Student: The target is a YCII-related domain-containing protein from Bdelloidea: MWTSSIIRPIVAQSSFCLSRMASTTAIAPKLHILHYDYVENVVEKRKPYREAHLAFINKQVESGNVILGGAAGNPPSEAFLIFRNLSSKQIEEVAQRDPYVVHGIARKYSVKPYMAVVGDDLLKNDLIKI

The starting antibody Fv, numbered sequentially along each chain, is: VH: QVQLQESGPGLVKPSETLSLTCTVSGFSVKYSSVHWVRQAPGKGLEWLGVIEDPGHSAYNTPFTSRLTISVDTSKNQFSLKLSSVTAADTAVYYCARAHRGSFDHWGQGTLVTVSS VL: EIVLTQSPDFQSVTPKEKVTITCRASQSVNNNLHWYQQKPDQSPKLLIKHASTLHSGIPSRFSGSGSGTDFTLTINSLEAEDAATYYCQQYTYYPWTFGQGTKLEIK

A model of the two together, with the target as the first chain:
Amino acid sequence: MWTSSIIRPIVAQSSFCLSRMASTTAIAPKLHILHYDYVENVVEKRKPYREAHLAFINKQVESGNVILGGAAGNPPSEAFLIFRNLSSKQIEEVAQRDPYVVHGIARKYSVKPYMAVVGDDLLKNDLIKI
Amino acid sequence: QVQLQESGPGLVKPSETLSLTCTVSGFSVKYSSVHWVRQAPGKGLEWLGVIEDPGHSAYNTPFTSRLTISVDTSKNQFSLKLSSVTAADTAVYYCARAHRGSFDHWGQGTLVTVSS
Amino acid sequence: EIVLTQSPDFQSVTPKEKVTITCRASQSVNNNLHWYQQKPDQSPKLLIKHASTLHSGIPSRFSGSGSGTDFTLTINSLEAEDAATYYCQQYTYYPWTFGQGTKLEIK
């Protein structure tokens, strides 16, 4: 006689999600995008910190963490940096050390997984200067 | 153009501190980091660590208590100190610049022998 | 820590033949894998970056392939000057690690 009344709470959903991500490495997140929202009048306000910021980002490029970065808008109002190798939590830790975040030039930031669907030749073949 | 040169004593006594300098030219230590890598005689390459920005260094696990990497921007130099050395620390020590995670420029290396 | 295991440890090879060296990672490193050549008494020299990109100045007989955990360095027509030790290296997380090396000698 089988005892079917014992129910254990099993996190089957997380196990299924992990198995699916492991089986689909081509669609697994390999990239994250860090977004900065700049203060008003950023061109003037960033001047004391810009050299330190660029040095900080360049070291992230050299370690292989940042593959593309730039400001958006004319005049600039935001920035986007594409990261590899690092988790969202690690990228948040990097952002917290950025002179622009420390000194309030970027008034807020966010990190999101970024699923690249086009442009593989540019990234894979190093066709852009980064 | 880009050049890295390791220097320091070739002989260090056991229990003392190994101290090396990497002098660089063709790039600014303000904008670039140098990694330290060593190779014991007849053995493979072993990554030691890096200093990325003030207060933020990464060291290989066996060395976290003994290794200090520092930078002197006025001299365009990096330094490595490894305390409490033993014969197991005998190796050729390299400094190398990373570009997108690859070591594209290396110093010529300097042999440090730990011997009484 | 990500362990890289190369195969073979040693291979004696004939000029003009194709040589294949493998590197296996203990967990996925995506394409964050580089290959180096080191000749006796010399510093390592970058050959292949990001699994498959030939570094500037490296002869086209060298190529790399793979992603995730399994990677291959290929020398399509071996030359005598290719006698060296070859290392793979990953940079996904600190500590960065190297494979144990593969030594190629010419018969």

What is the site like?

Tutor: Every structure and binding outcome here is a computed prediction, with no experimental measurement behind it. The site centres on a helical stretch of the target from E51 to S63, with G64, R97 and loop residues R84 and N85 nearby. VH lies along the helix, forming salt bridges from VH K30 to target E51 and from VH D53 to target R97. VL meets the helix end and the loop.

Student: What does VL Y91N, in CDR-L3, do?

Tutor: It ranks higher and becomes the parent sequence. Tyrosine rests against target G64, whereas asparagine hydrogen-bonds to the backbone of target S63 and makes a backbone hydrogen bond with target N85. The pose shifts, and a small polar side chain seems to suit the helix end better than a ring.

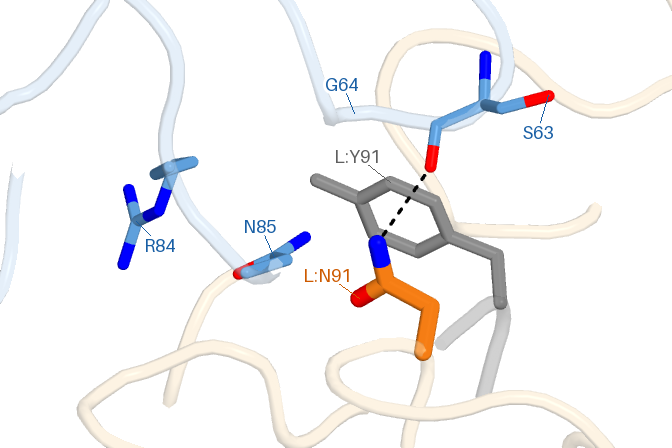
VL Y91N near target S63, G64 and N85, with the old side chain gray, the new one orange and target residues blue. Each close-up shows one of several predicted models, with close polar atoms joined by dashes; the discussion ignores those that don't recur across predictions.

Student: And VH S33I, in CDR-H1?

Tutor: This is expected to be a stronger binder, and it is carried forward. Serine lies against target E62; isoleucine, with another shift in pose, lies against target K59. The hydrocarbon stem of lysine plausibly offers it a nonpolar surface.

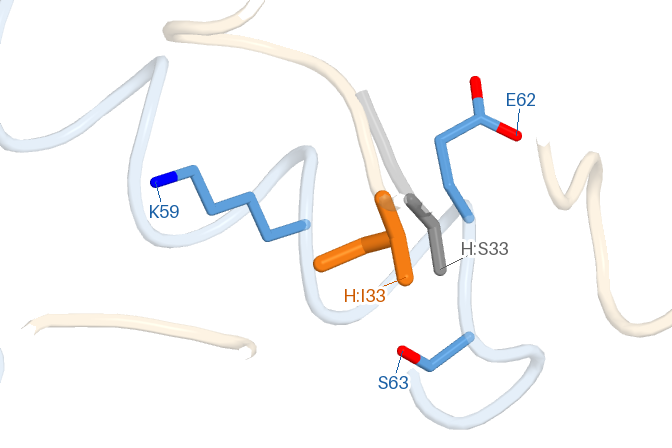
VH S33I with target K59, E62 and S63.

Student: What about VH S32E in CDR-H1 with VH E52R in CDR-H2?

Tutor: The pair ranks far lower. In the parent sequence, VH S32 grazes target K59, while VH E52 hydrogen-bonds to target Q60 and S63 and has a backbone bond with K59. The variant cannot be placed reliably. Arginine near target K59 and R97 could be repelled, but this step doesn't separate the mutations.

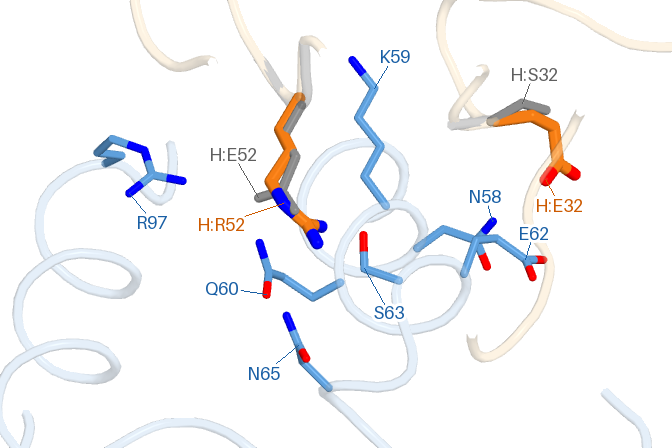
VH S32E and E52R laid onto the parent's pose, near target K59, Q60, S63 and R97.

Student: How do VH I33D and, in CDR-H3, VH G101Q fare?

Tutor: They are expected to give a much weaker binder, with no dependable pose. Aspartate puts a charge where isoleucine meets target K59, and glutamine adds bulk where glycine bonds backbone to backbone with target E62. Either could be responsible.

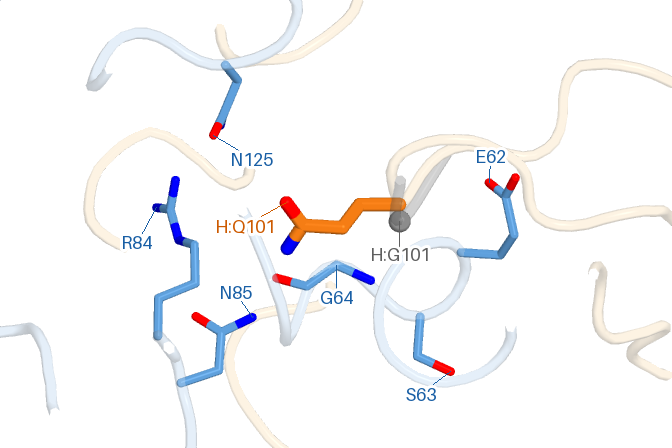
VH G101Q laid onto the parent's pose, near target E62, S63 and G64.

Student: What happens with VL T92V, in CDR-L3?

Tutor: The ranking is about the same, so the parent sequence stays. Both side chains only brush target N85. Elsewhere, VH E52 gains a salt bridge with target R97 and VH R100 meets target I130, without evident benefit.

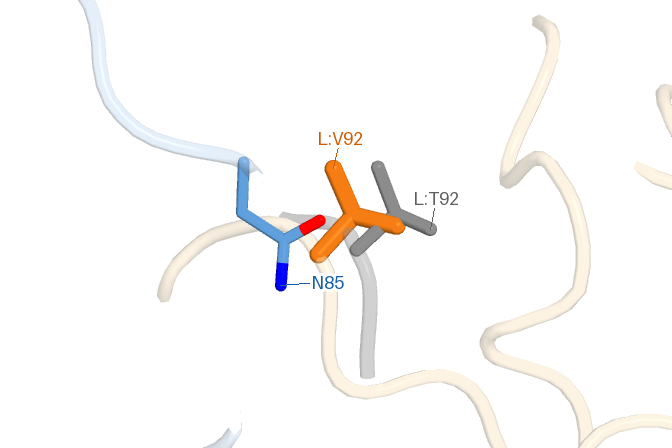
VL T92V beside target N85.

Student: And VH H99R, in CDR-H3?

Tutor: It ranks roughly level and is not kept. Histidine sits against target E62 and hydrogen-bonds to it, while arginine forms a salt bridge. These appear to be comparable ways of engaging the carboxylate.

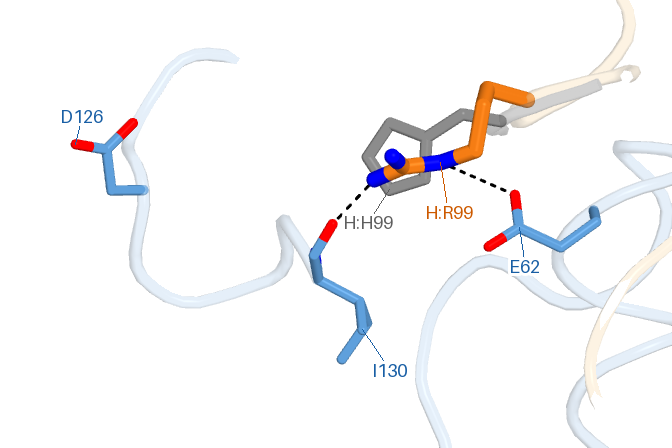
VH H99R with target E62, D126 and I130.

Student: What does VH E52S do?

Tutor: It ranks far lower. Serine keeps the backbone bond with target K59 but loses the hydrogen bonds to target Q60 and S63, presumably being too short. The pose shifts and other contacts go, including the salt bridge from VH K30 to target E51. That suggests the glutamate helps position the whole Fv.

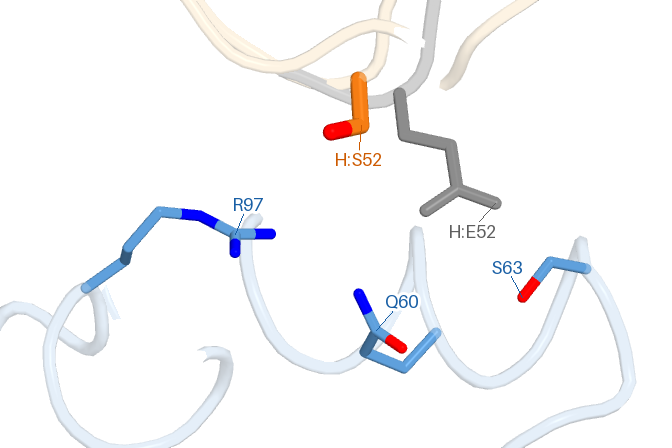
VH E52S with target Q60, S63 and R97.

Student: How about VL N31Y, in CDR-L1?

Tutor: Predicted binding hardly changes, and asparagine stays. Its hydrogen bond to target R84 gives way to tyrosine packing against target K124, apparently an even trade.

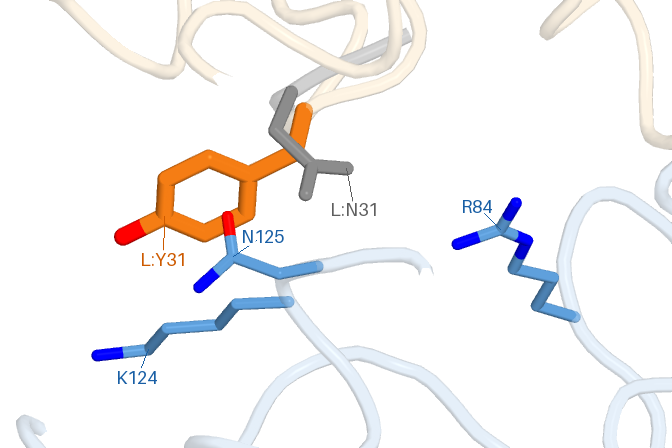
VL N31Y with target R84, K124 and N125.

Student: And VH A98Y, in CDR-H3?

Tutor: A much weaker binder is expected. Alanine only just reaches target E62, and the tyrosine variant has no reliable pose. There may be too little room for a ring.

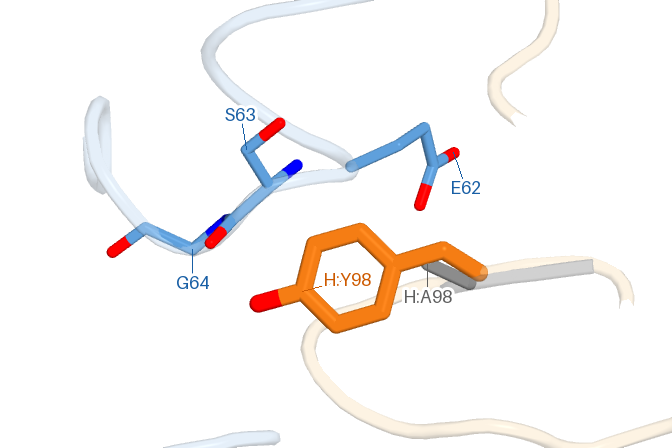
VH A98Y laid onto the parent's pose, near target E62, S63 and G64.

Student: What comes of VH H56F in CDR-H2 with VL N30D in CDR-L1?

Tutor: Together they rank higher, and both enter the parent sequence. Phenylalanine gives up histidine's hydrogen bond to target R97 but still lies against it, as VH D53 now does too. VL N30 skims target R84, whereas aspartate forms a salt bridge with target K30. VH Y31 loses a hydrogen bond to target E51. The aromatic contact, the new charge pair or both could explain the gain.

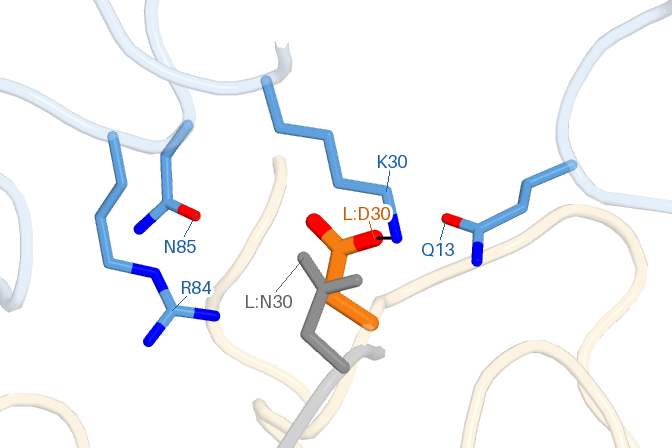
VL N30D with target K30, R84 and N85.

Student: What about VL T92H?

Tutor: It ranks about the same and is left aside. Histidine turns a glancing contact with target N85 into packing and a hydrogen bond, so added contacts need not improve the prediction.

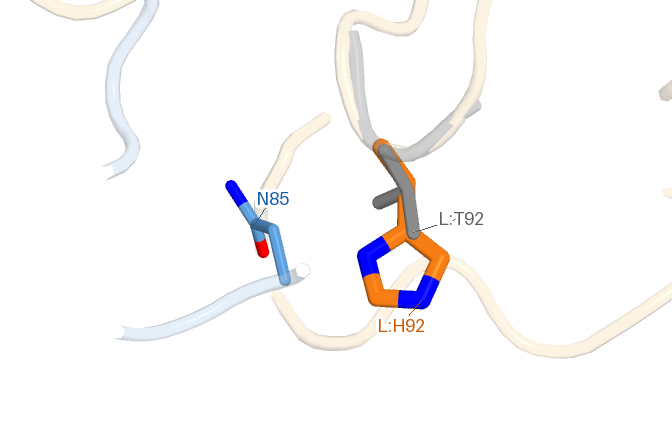
VL T92H beside target N85, with the old binder laid onto the new pose.

Student: And VH G101Q by itself?

Tutor: That ranks far lower, so this mutation does harm even without VH I33D. No trustworthy pose emerges. Glycine's lack of a side chain, or its flexibility, probably permits the close backbone approach to target E62.

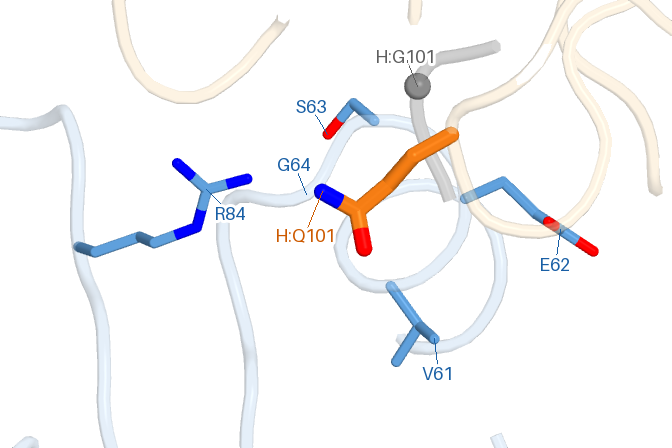
VH G101Q with target V61, E62, S63 and G64.

Student: How does VH A98L fare?

Tutor: It is expected to be a weaker binder. Leucine presses against target E62 and S63, where alanine makes little contact, but the pose shifts. VH E52 loses its hydrogen bonds to target Q60 and S63, and VL N91 its bond to the target S63 backbone. The bulk seems to displace polar contacts worth more than the added packing.

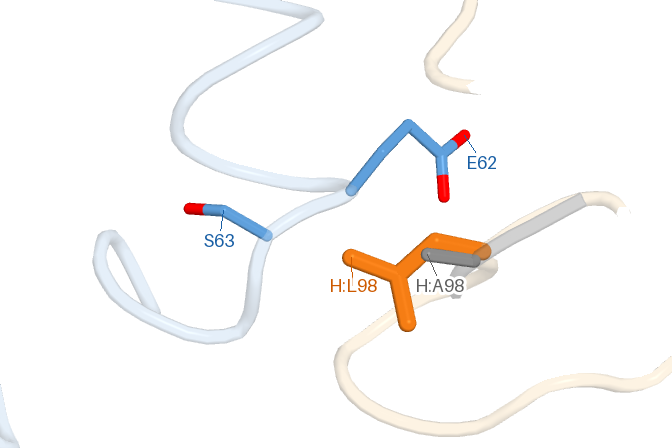
VH A98L near target E62 and S63, with the old binder laid onto the new pose.

Student: What about VL D30G with VL T92L?

Tutor: This step ranks lower. Glycine loses the salt bridge with target K30 and merely grazes target P29, while leucine settles against target N85. Since the other mutations at VL 92 change little, the lost charge is the likelier cause, though it isn't isolated.

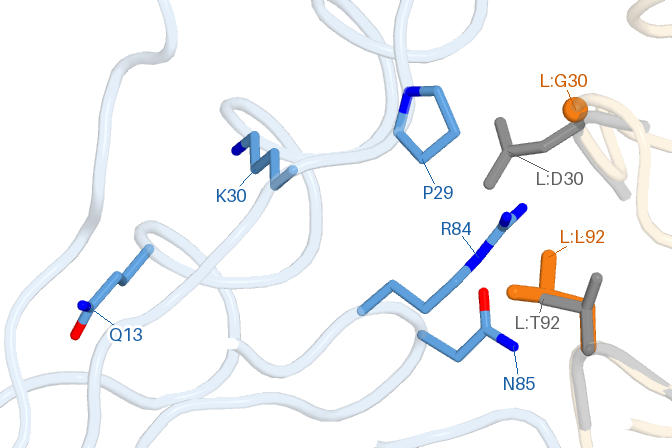
VL D30G and T92L with target P29, K30 and N85.

Student: And VH G55Q, in CDR-H2, with VH A98Y?

Tutor: The variant ranks far lower, and its pose is uncertain. The original glycine and alanine lightly touch target R97 and E62, respectively. VH A98Y is already very costly alone, so this says little about VH G55Q.

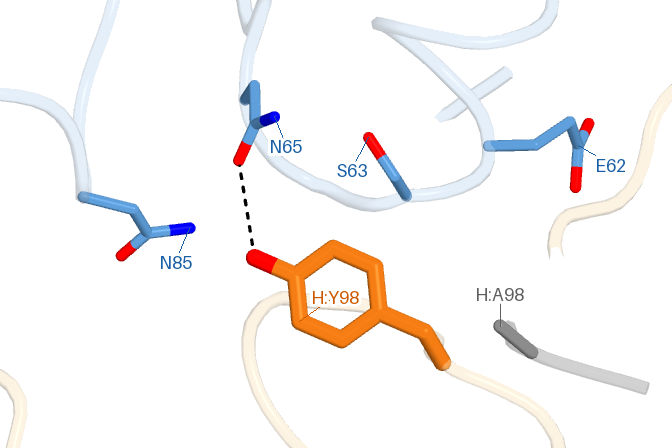
VH A98Y with target E62, S63, N65 and N85.

Student: What do VH V29S, in CDR-H1, and VH G101T do?

Tutor: The expected result is a much weaker binder. Serine brushes target K59 as valine does, and threonine keeps the backbone bond with target E62. Yet the pose shifts, breaking hydrogen bonds from VH E52, VL N32 and VL N91 to target Q60, N85 and S63, respectively. Crowding at VH 101 would fit the glutamine result, but VH V29S may contribute.

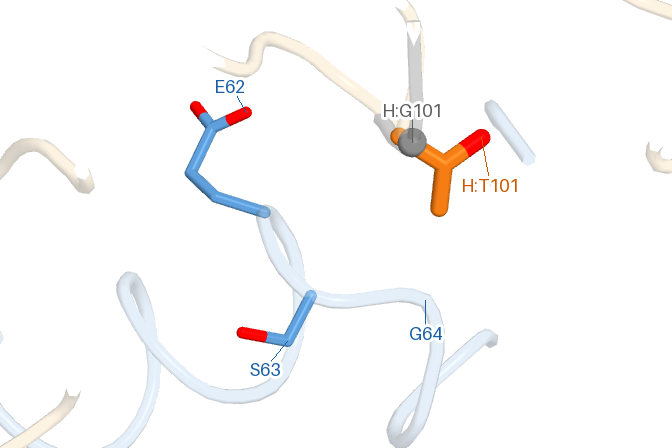
VH G101T near target E62, S63 and G64, with the old binder laid onto the new pose.

Student: How about VL D30N with VL W96T, in CDR-L3?

Tutor: They rank far lower. Neutral asparagine loses the salt bridge with target K30, and threonine makes no lasting contact where tryptophan covers target S63. VH E52 also loses its bond to target Q60. Removing the large ring plausibly matters, but the two effects aren't separated.

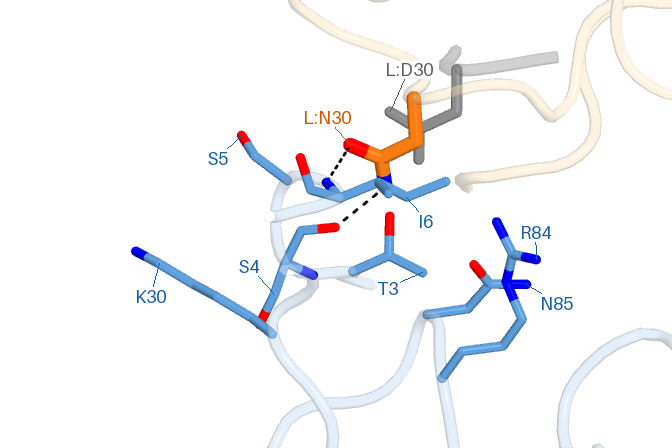
VL D30N with target K30, R84 and N85.

Student: Which design ranks highest overall?

Tutor: The one carrying VH S33I, VH H56F, VL N30D and VL Y91N, which is expected to be a much stronger binder than the start: VH: QVQLQESGPGLVKPSETLSLTCTVSGFSVKYSIVHWVRQAPGKGLEWLGVIEDPGFSAYNTPFTSRLTISVDTSKNQFSLKLSSVTAADTAVYYCARAHRGSFDHWGQGTLVTVSS VL: EIVLTQSPDFQSVTPKEKVTITCRASQSVDNNLHWYQQKPDQSPKLLIKHASTLHSGIPSRFSGSGSGTDFTLTINSLEAEDAATYYCQQNTYYPWTFGQGTKLEIK

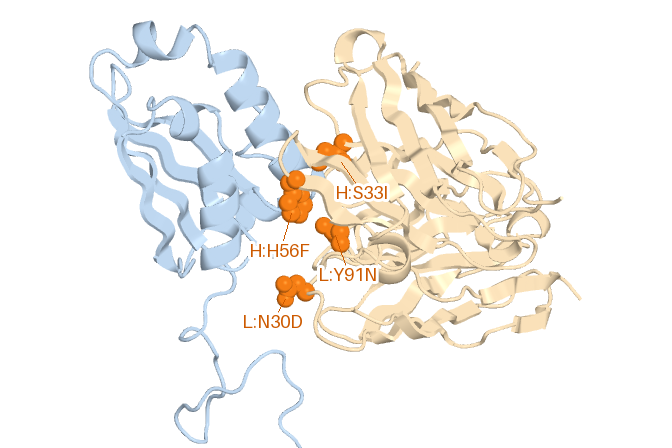
The final complex, with the target pale blue, the binder pale orange and side chains that differ from the start as orange spheres.

Student: So what does this target want from a binder?

Tutor: The predictions favor a close polar fit around the end of the target helix: glutamate at VH 52 for Q60 and S63, asparagine at VL 91 for the S63 backbone, and glycine at VH 101 with histidine or arginine at VH 99 for E62. Alongside, they favor nonpolar isoleucine at VH 33 against target K59.

With support only from paired mutations, they also favor aspartate at VL 30 for target K30, phenylalanine at VH 56 against target R97, and tryptophan at VL 96 over target S63. The salt bridges from VH K30 and VH D53 persist but are untested, while VL 31 and VL 92 tolerate the mutations tried.

The changes to avoid, by these predictions, are bulk at VH 98 or VH 101, a shorter side chain at VH 52, and extra packing that costs the hydrogen bonds around target S63.